Refining a nanobody against Paim-1

Paim-1 is an alpha-amylase inhibitor from Streptomyces olivaceoviridis. The site considered here spans several beta strands and their neighbouring loops, and the binder is a nanobody. Every structure and outcome below comes from a model's prediction rather than an experiment.

Target sequence: ASEPAPACVVMYESWRYTTAANNCADTVSVSVAYQDGATGPCATLPPGAVTTVGEGYLGEHGHPDHLALCPSS

Starting nanobody: QVQLVESGGGLVQAGGSLRLSCAASGFTDDRFAIAWFRRAPGKEREFVAYILWAVGFTEYTDSVKGRFTISRDHAKNTVSLQMNSLRPEDTAVYYCAKDDRERGEYFPYWGQGTRVTVSA

Modelled complex:
């Protein structure tokens, strides 16, 4: 079962992109979970990385809800 | 309560530069994006650039990459658009906009716009 990402991984939602920033000391892998039940692909973020992890809230799945830990497979 | 005020527009020759500014106030958090849009005569507004306020992550439309730079200044509560190598097709009214995650609306906060005219 997927668990929520640690609080040091911060989600930023916007109209066009959903972005994750890894402020943790370790590499983490996360996916975006949307309020409609959809999930985005798993992204691996080294410490300090900031990257797009999915569509923004005007995309196909609406607002993201949270980031979840994802296995590398 | 959210207010956005653009400035810095004007008339400039092709190849020249302008720096637009968007003064922003009325926020309750830092987890938002500010974007620049533009509307040329007879056209719909189009996306130009955006920046995440807290972390400074940026994206640009293809036609302005390498020429325009968006930045923000936390101390002054401003977002700037540095426009270099301007072309006549950049002529438009430029708007800054802020998203509103809680209302679910597409960029519900807009400035009044600042006019940029690029002459040959």
């Amino acid at each position: 079962a997927s668990e929520p990402a640690p609080a040091c991984v911060v989600m930023y939602e916007s109209w066009r992109y959903t972005t994750a920033a890894n402020n943790c000391a370790d590499t983490v892998s996360v996916s975006v979970a949307y309020q409609d039940g959809a999930t985005g692909p798993c992204a691996t973020l080294p410490p300090g990385a900031v990257t797009t992890v999915g569509e923004g809230y005007l995309g196909e799945h609406g607002h993201p809800d949270h980031l979840a830990l994802c296995p590398s497979s | 309560q959210v207010q956005l005020v653009e400035s810095g527009g004007g008339l400039v020759q092709a190849g020249g530069s302008l720096r637009l500014s968007c003064a922003a106030s009325g926020f309750t958090d830092d987890r938002f994006a500010i974007a620049w849009f533009r509307r040329a005569p007879g056209k719909e507004r189009e996306f130009v650039a955006y920046i995440l306020w807290a972390v400074g992550f940026t994206e640009y439309t293809d036609s302005v990459k390498g020429r325009f730079t968006i930045s923000r200044d936390h101390a002054k509560n401003t977002v700037s658009l540095q426009m270099n190598s301007l072309r006549p097709e950049d002529t438009a009214v430029y708007y800054c906009a802020k998203d509103d995650r809680e209302r679910g609306e597409y960029f519900p906060y807009w400035g009044q716009g600042t006019r940029v005219t690029v002459s040959a």

Numbering runs sequentially along each chain, and residues belong to the binder unless marked as the target's. At the start, Phe37, Phe47, Tyr106 and Phe107 gather around target Trp15. The second binding loop, CDR2, lies across target Tyr12, Tyr17 and Thr19, while Arg31 hydrogen-bonds to the backbone of target Met11.

The first mutant changes alanine 35 to tyrosine, glutamate 59 to valine and aspartate 100 to histidine. Together they make the binder stickier in the prediction, and it becomes the running best. Ala35 only grazes target Trp15, whereas Tyr35 lies against target Ser14, Trp15 and Arg16, hydrogen-bonding to the serine and the backbone of the others. Positions 59 and 100 keep their partners, so the tyrosine's reach and hydroxyl are a plausible, though not isolated, cause.

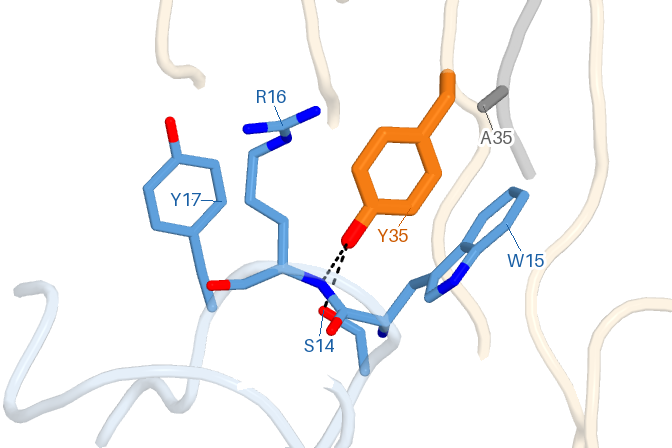
Alanine 35 to tyrosine beside target Ser14, Trp15, Arg16 and Tyr17, with the old side chain gray, the new orange and the target residues blue. Throughout, dashed lines are the polar contacts of just the one model drawn; the text counts only contacts that most of the models share.

Changing tyrosine 35 to alanine, valine 59 to glutamate and phenylalanine 107 to proline keeps predicted affinity about the same. Tyr35's hydrogen bonds vanish and position 107 leaves target Trp15, but Glu59 gains a hydrogen bond to target Thr52, perhaps compensating. As with any tie, the running best stays.

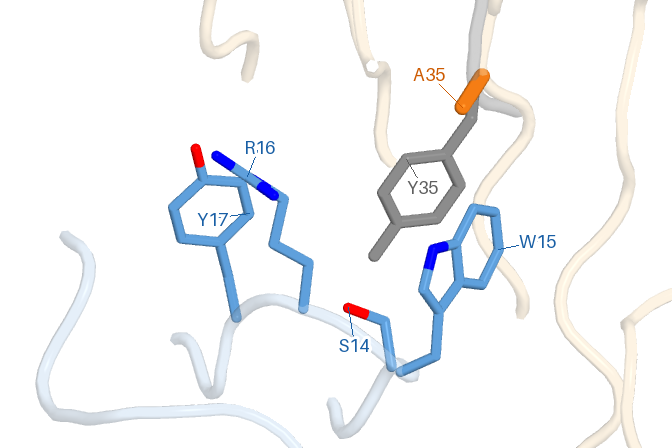
Tyrosine 35 to alanine beside target Ser14, Trp15, Arg16 and Tyr17.

The binder with tyrosine 50 to isoleucine, phenylalanine 57 to glutamine and glutamate 102 to asparagine is predicted to fall far below the running best. It cannot be placed reliably, so its contacts are unknown. Tyr50 had covered target Tyr17, and Phe57 target Thr19 and Val50 through Thr52, suggesting that these strands suit broad aromatic rings.

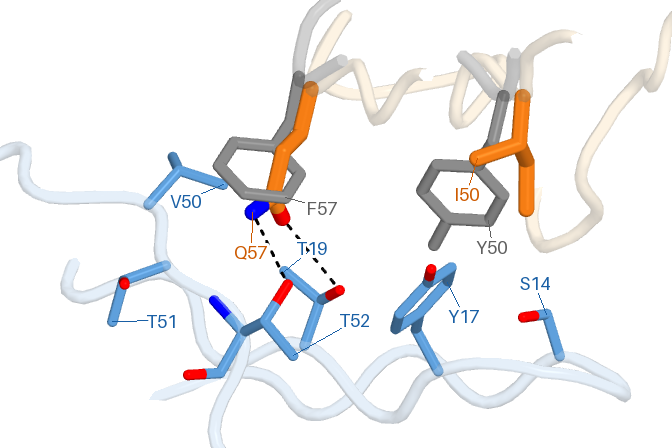
Phenylalanine 57 to glutamine and tyrosine 50 to isoleucine near target Tyr17, Thr19, Val50 and Thr52.

Modelled binding is impaired by tyrosine 50 to tryptophan, glutamate 102 to histidine and tyrosine 106 to threonine. Trp50 still meets target Tyr17 but lacks the tyrosine's hydrogen bond to target Thr19, and the smaller Thr106 loses target Tyr57. Either loss could contribute.

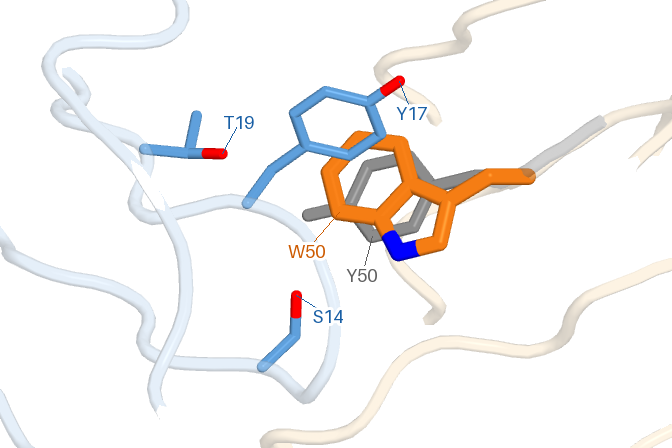
Tyrosine 50 to tryptophan beside target Ser14, Tyr17 and Thr19.

Switching valine 55 to isoleucine, histidine 100 to aspartate and tyrosine 106 to glutamate leaves the modelled binder about as sticky as before. The longer Ile55 keeps target Tyr12 and reaches target Val50, while Glu106 only brushes target Tyr57 and Leu58, where the ring had rested. Arg31 and Tyr50 lose hydrogen bonds, so gains and losses may cancel.

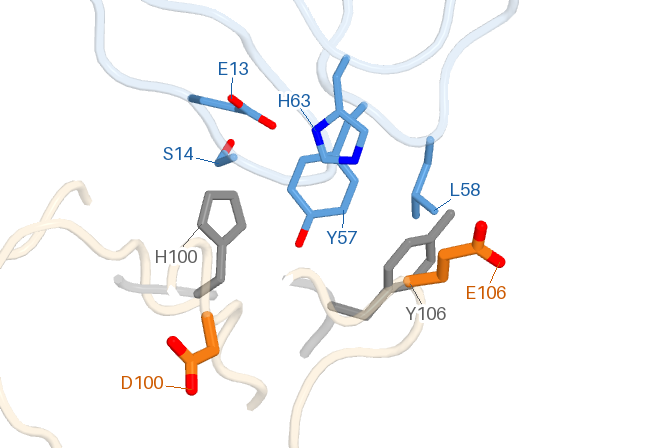
Tyrosine 106 to glutamate and histidine 100 to aspartate near target Glu13, Tyr57 and Leu58.

Combining tyrosine 35 to alanine, histidine 100 to aspartate and arginine 103 to tyrosine lowers predicted affinity. No dependable structure emerges. His100 and Arg103 had only marginal contacts, which points to the loss of Tyr35's hold on the target loop, although the same alanine was tolerated earlier alongside different substitutions.

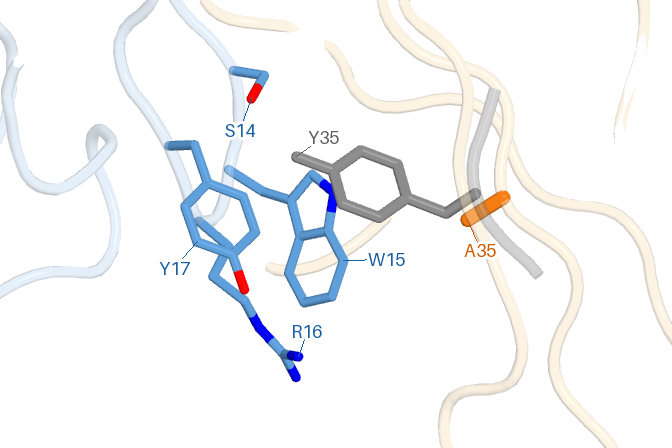
Tyrosine 35 to alanine near target Ser14, Trp15, Arg16 and Tyr17.

A mutant carrying tyrosine 50 to leucine, leucine 52 to tryptophan and arginine 103 to lysine is expected to underperform the running best. Trp52 spreads onto target Glu13 and Ser14 and takes over position 50's hydrogen bond to target Thr19. However, Tyr35 loses its bond to the backbone of target Trp15, so the added bulk may unsettle its neighbours.

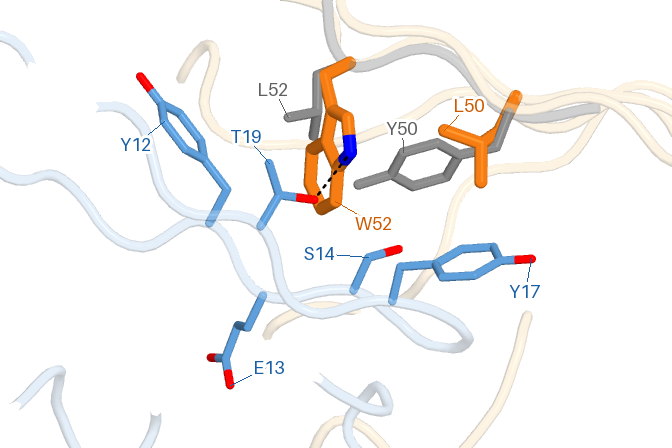
Leucine 52 to tryptophan and tyrosine 50 to leucine near target Tyr12, Ser14, Tyr17 and Thr19.

Computed binding is essentially unchanged by valine 59 to glutamate, histidine 100 to aspartate and tyrosine 106 to aspartate. Glu59 lies against target Tyr17 as valine does, and its carboxylate adds a hydrogen bond to target Thr52. Asp106 gives up the tyrosine's contacts with target Tyr57 and Leu58, possibly offsetting that gain.

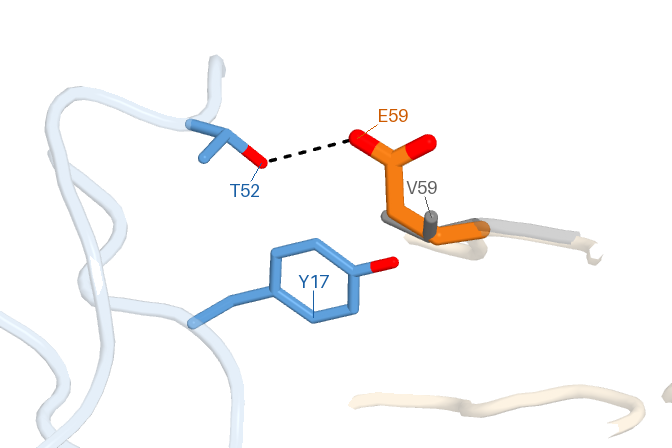
Valine 59 to glutamate beside target Tyr17 and Thr52.

Changing glycine 104 to arginine, tyrosine 106 to valine and phenylalanine 107 to methionine renders the binder no more or less sticky in the prediction. Arg104 reaches target His63, Val106 makes a backbone hydrogen bond to target Trp15, and Met107 stays against that tryptophan while Phe37 loses it. This stretch of the third binding loop, CDR3, seems to accept varied chemistry.

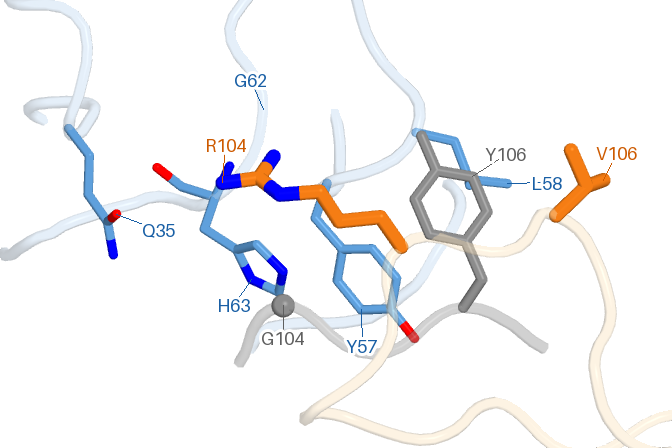
Tyrosine 106 to valine and glycine 104 to arginine near target Tyr57, Leu58 and His63, with the old binder overlaid on the new pose.

Taking phenylalanine 57 to methionine, histidine 100 to tyrosine and phenylalanine 107 to tryptophan keeps predicted affinity roughly level. Met57 retains target Thr19, Val50 and Thr52, so a flexible hydrophobic chain may stand in for the ring. Tyr100 bonds through its backbone to target Tyr57, while Trp107, despite its size, loses target Trp15.

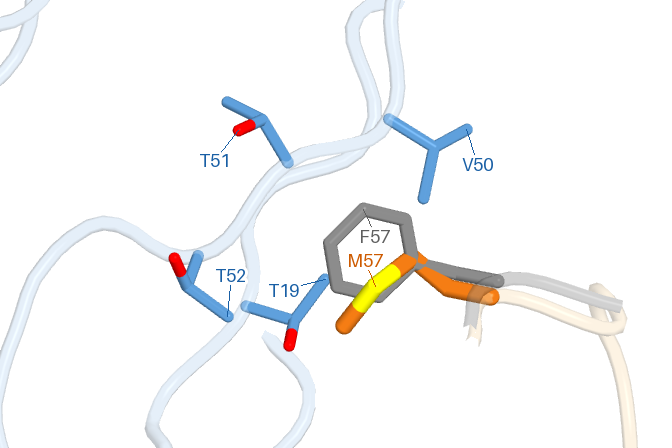
Phenylalanine 57 to methionine beside target Thr19, Val50, Thr51 and Thr52.

The binder with leucine 52 to threonine, valine 55 to tyrosine and valine 59 to leucine is predicted to trail the running best by a wide margin. Its placement is too uncertain to read. The original side chains rest on target Tyr12, Thr19 and Tyr17, and altering their size and polarity together may spoil a close hydrophobic fit.

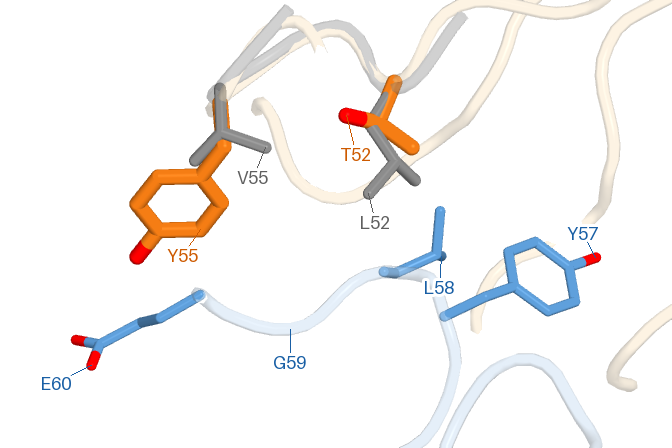
Valine 55 to tyrosine and leucine 52 to threonine near target Tyr57, Leu58, Gly59 and Glu60, with the old binder overlaid on the new pose.

With phenylalanine 57 to tryptophan, valine 59 to glutamate and phenylalanine 107 to proline, modelled binding is greatly improved, and all three are carried forward. Trp57 still covers target Thr19, Val50 and Thr51, and both it and Glu59 now hydrogen-bond to target Thr52. Pro107 remains against target Trp15. Unlike phenylalanine, tryptophan offers a ring nitrogen that can donate a hydrogen bond, which plausibly suits this threonine-rich patch. The other two substitutions appeared together in an earlier tie, but without Tyr35, so Trp57 cannot take sole credit.

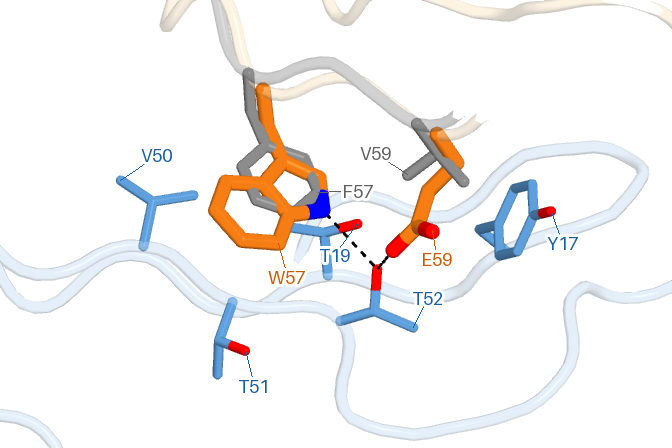
Phenylalanine 57 to tryptophan and valine 59 to glutamate near target Tyr17, Thr19, Val50 and Thr52.

Switching arginine 31 to isoleucine, arginine 101 to lysine and arginine 103 to methionine probably makes the modelled binder less sticky. Ile31 touches target Tyr12, but its nonpolar side chain cannot replace the hydrogen bond to target Met11. Lys101 stays beside target Glu13 without arginine's salt bridge, and position 103 remains peripheral.

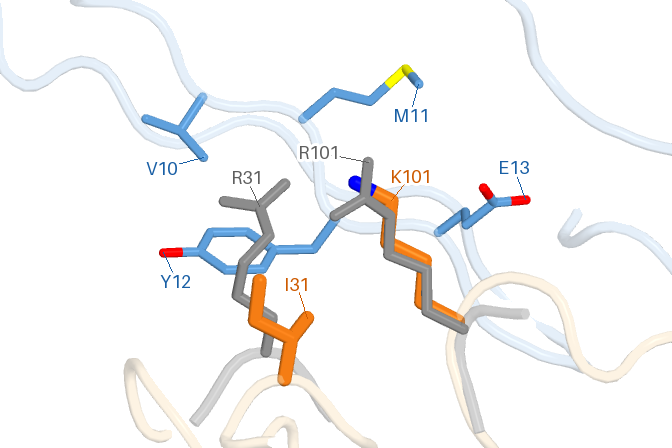
Arginine 31 to isoleucine and arginine 101 to lysine near target Val10, Met11, Tyr12 and Glu13.

Combining threonine 58 to serine, arginine 101 to lysine and tyrosine 106 to glutamate raises predicted affinity, giving a new running best. Position 101 trades its salt bridge with target Glu13 for contact with target Tyr57. Glu106 lets go of target Trp15 and Leu58, and position 58 has no lasting partner either way. These contacts do not explain the gain.

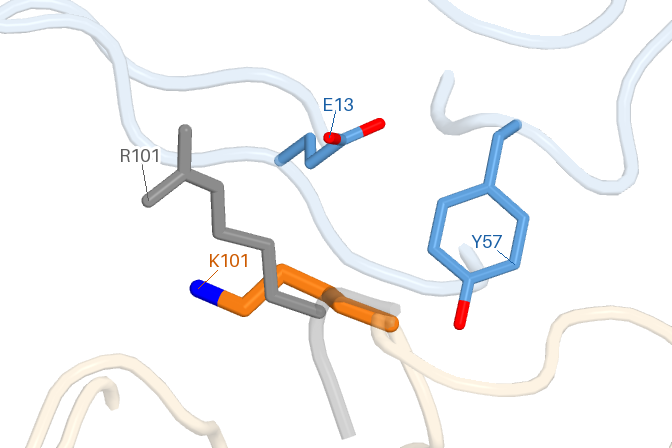
Arginine 101 to lysine beside target Glu13 and Tyr57.

A mutant with tyrosine 35 to leucine, tryptophan 57 to phenylalanine and glutamate 59 to valine is expected to bind far more weakly than the running best. Each replacement still touches the target, but none of these side chains can hydrogen-bond. Their links to target Ser14, the adjoining backbone and target Thr52 disappear, suggesting that hydrophobic contact alone is a poor substitute.

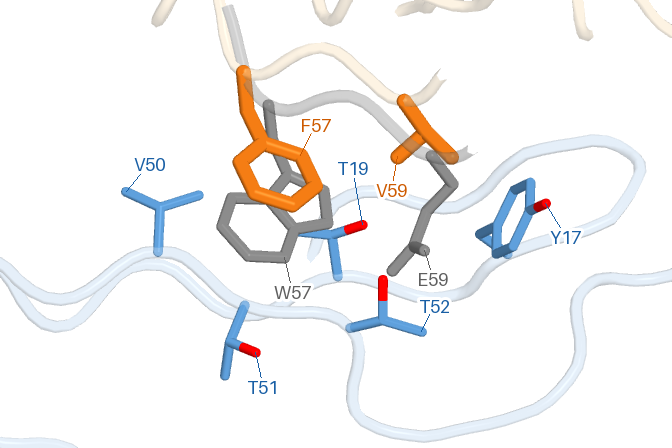
Tryptophan 57 to phenylalanine and glutamate 59 to valine near target Tyr17, Thr19, Val50 and Thr52.

With tyrosine 35 to alanine, tryptophan 57 to phenylalanine and lysine 101 to arginine, computed binding is severely impaired. Positions 35 and 57 again lose their hydrogen bonds, and Arg31 loses target Met11 and Tyr12. Arg101 merely skims target Glu13, and keeping Glu59 does not rescue the combination.

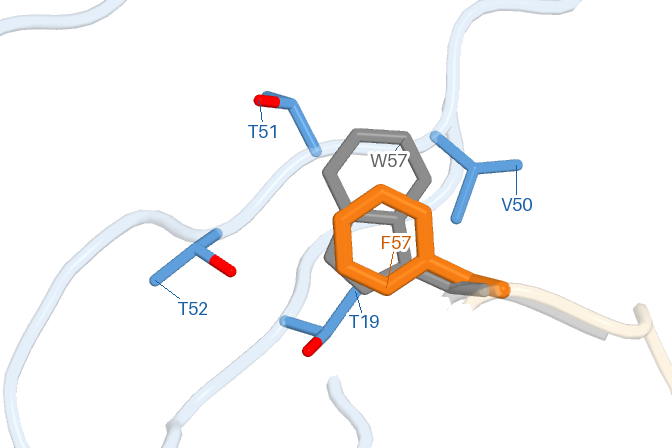
Tryptophan 57 to phenylalanine beside target Thr19, Val50, Thr51 and Thr52.

Changing arginine 31 to lysine, aspartate 99 to phenylalanine and histidine 100 to valine renders the binder much less sticky in the prediction. Lys31 keeps the charge but misses the backbone of target Met11. Phe99 retains target Trp15 without aspartate's hydrogen bond to target Ser14, and Val100 loses a backbone bond to target Tyr57. Lost polar contacts again seem the likely cause.

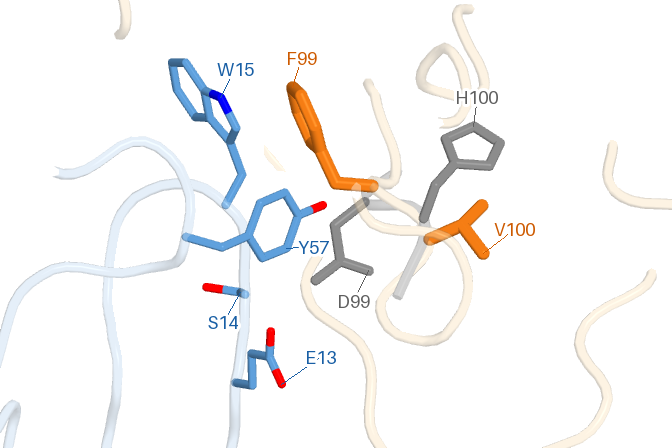
Aspartate 99 to phenylalanine and histidine 100 to valine near target Glu13, Ser14, Trp15 and Tyr57.

The best design overall carries Tyr35, Trp57, Ser58, His100, Lys101, Glu106 and Pro107, with the original Glu59 restored. It is predicted to bind far better than the start, through a confidently modelled interface.

Final nanobody: QVQLVESGGGLVQAGGSLRLSCAASGFTDDRFAIYWFRRAPGKEREFVAYILWAVGWSEYTDSVKGRFTISRDHAKNTVSLQMNSLRPEDTAVYYCAKDHKERGEEPPYWGQGTRVTVSA

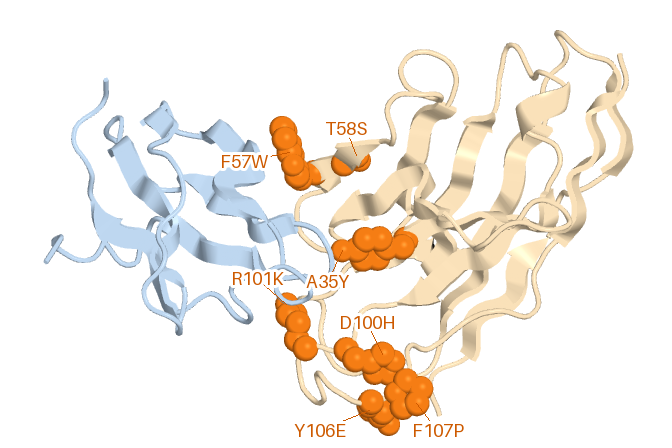
The final complex, with the target pale blue, the binder pale orange and side chains that differ from the start as orange spheres.

The predictions favor side chains that both cover this target and hydrogen-bond to it. Tyr35 and Asp99 serve the loop around target Ser14 and Trp15, with Phe37 alongside. On the strands, Trp57 and Glu59 share target Thr52, Tyr50 spans target Tyr17 and Thr19, and Arg31 reaches the backbone of target Met11. Modest hydrophobic residues at 52 and 55 appear to suit target Tyr12, while positions 106 and 107 tolerate considerable variety.

The predictions disfavor stripping several hydrogen-bonding groups at once, and every mutant that replaces Tyr50 or Leu52 fares worse. Because the substitutions come in groups, these preferences are firmer for the combinations than for any single residue.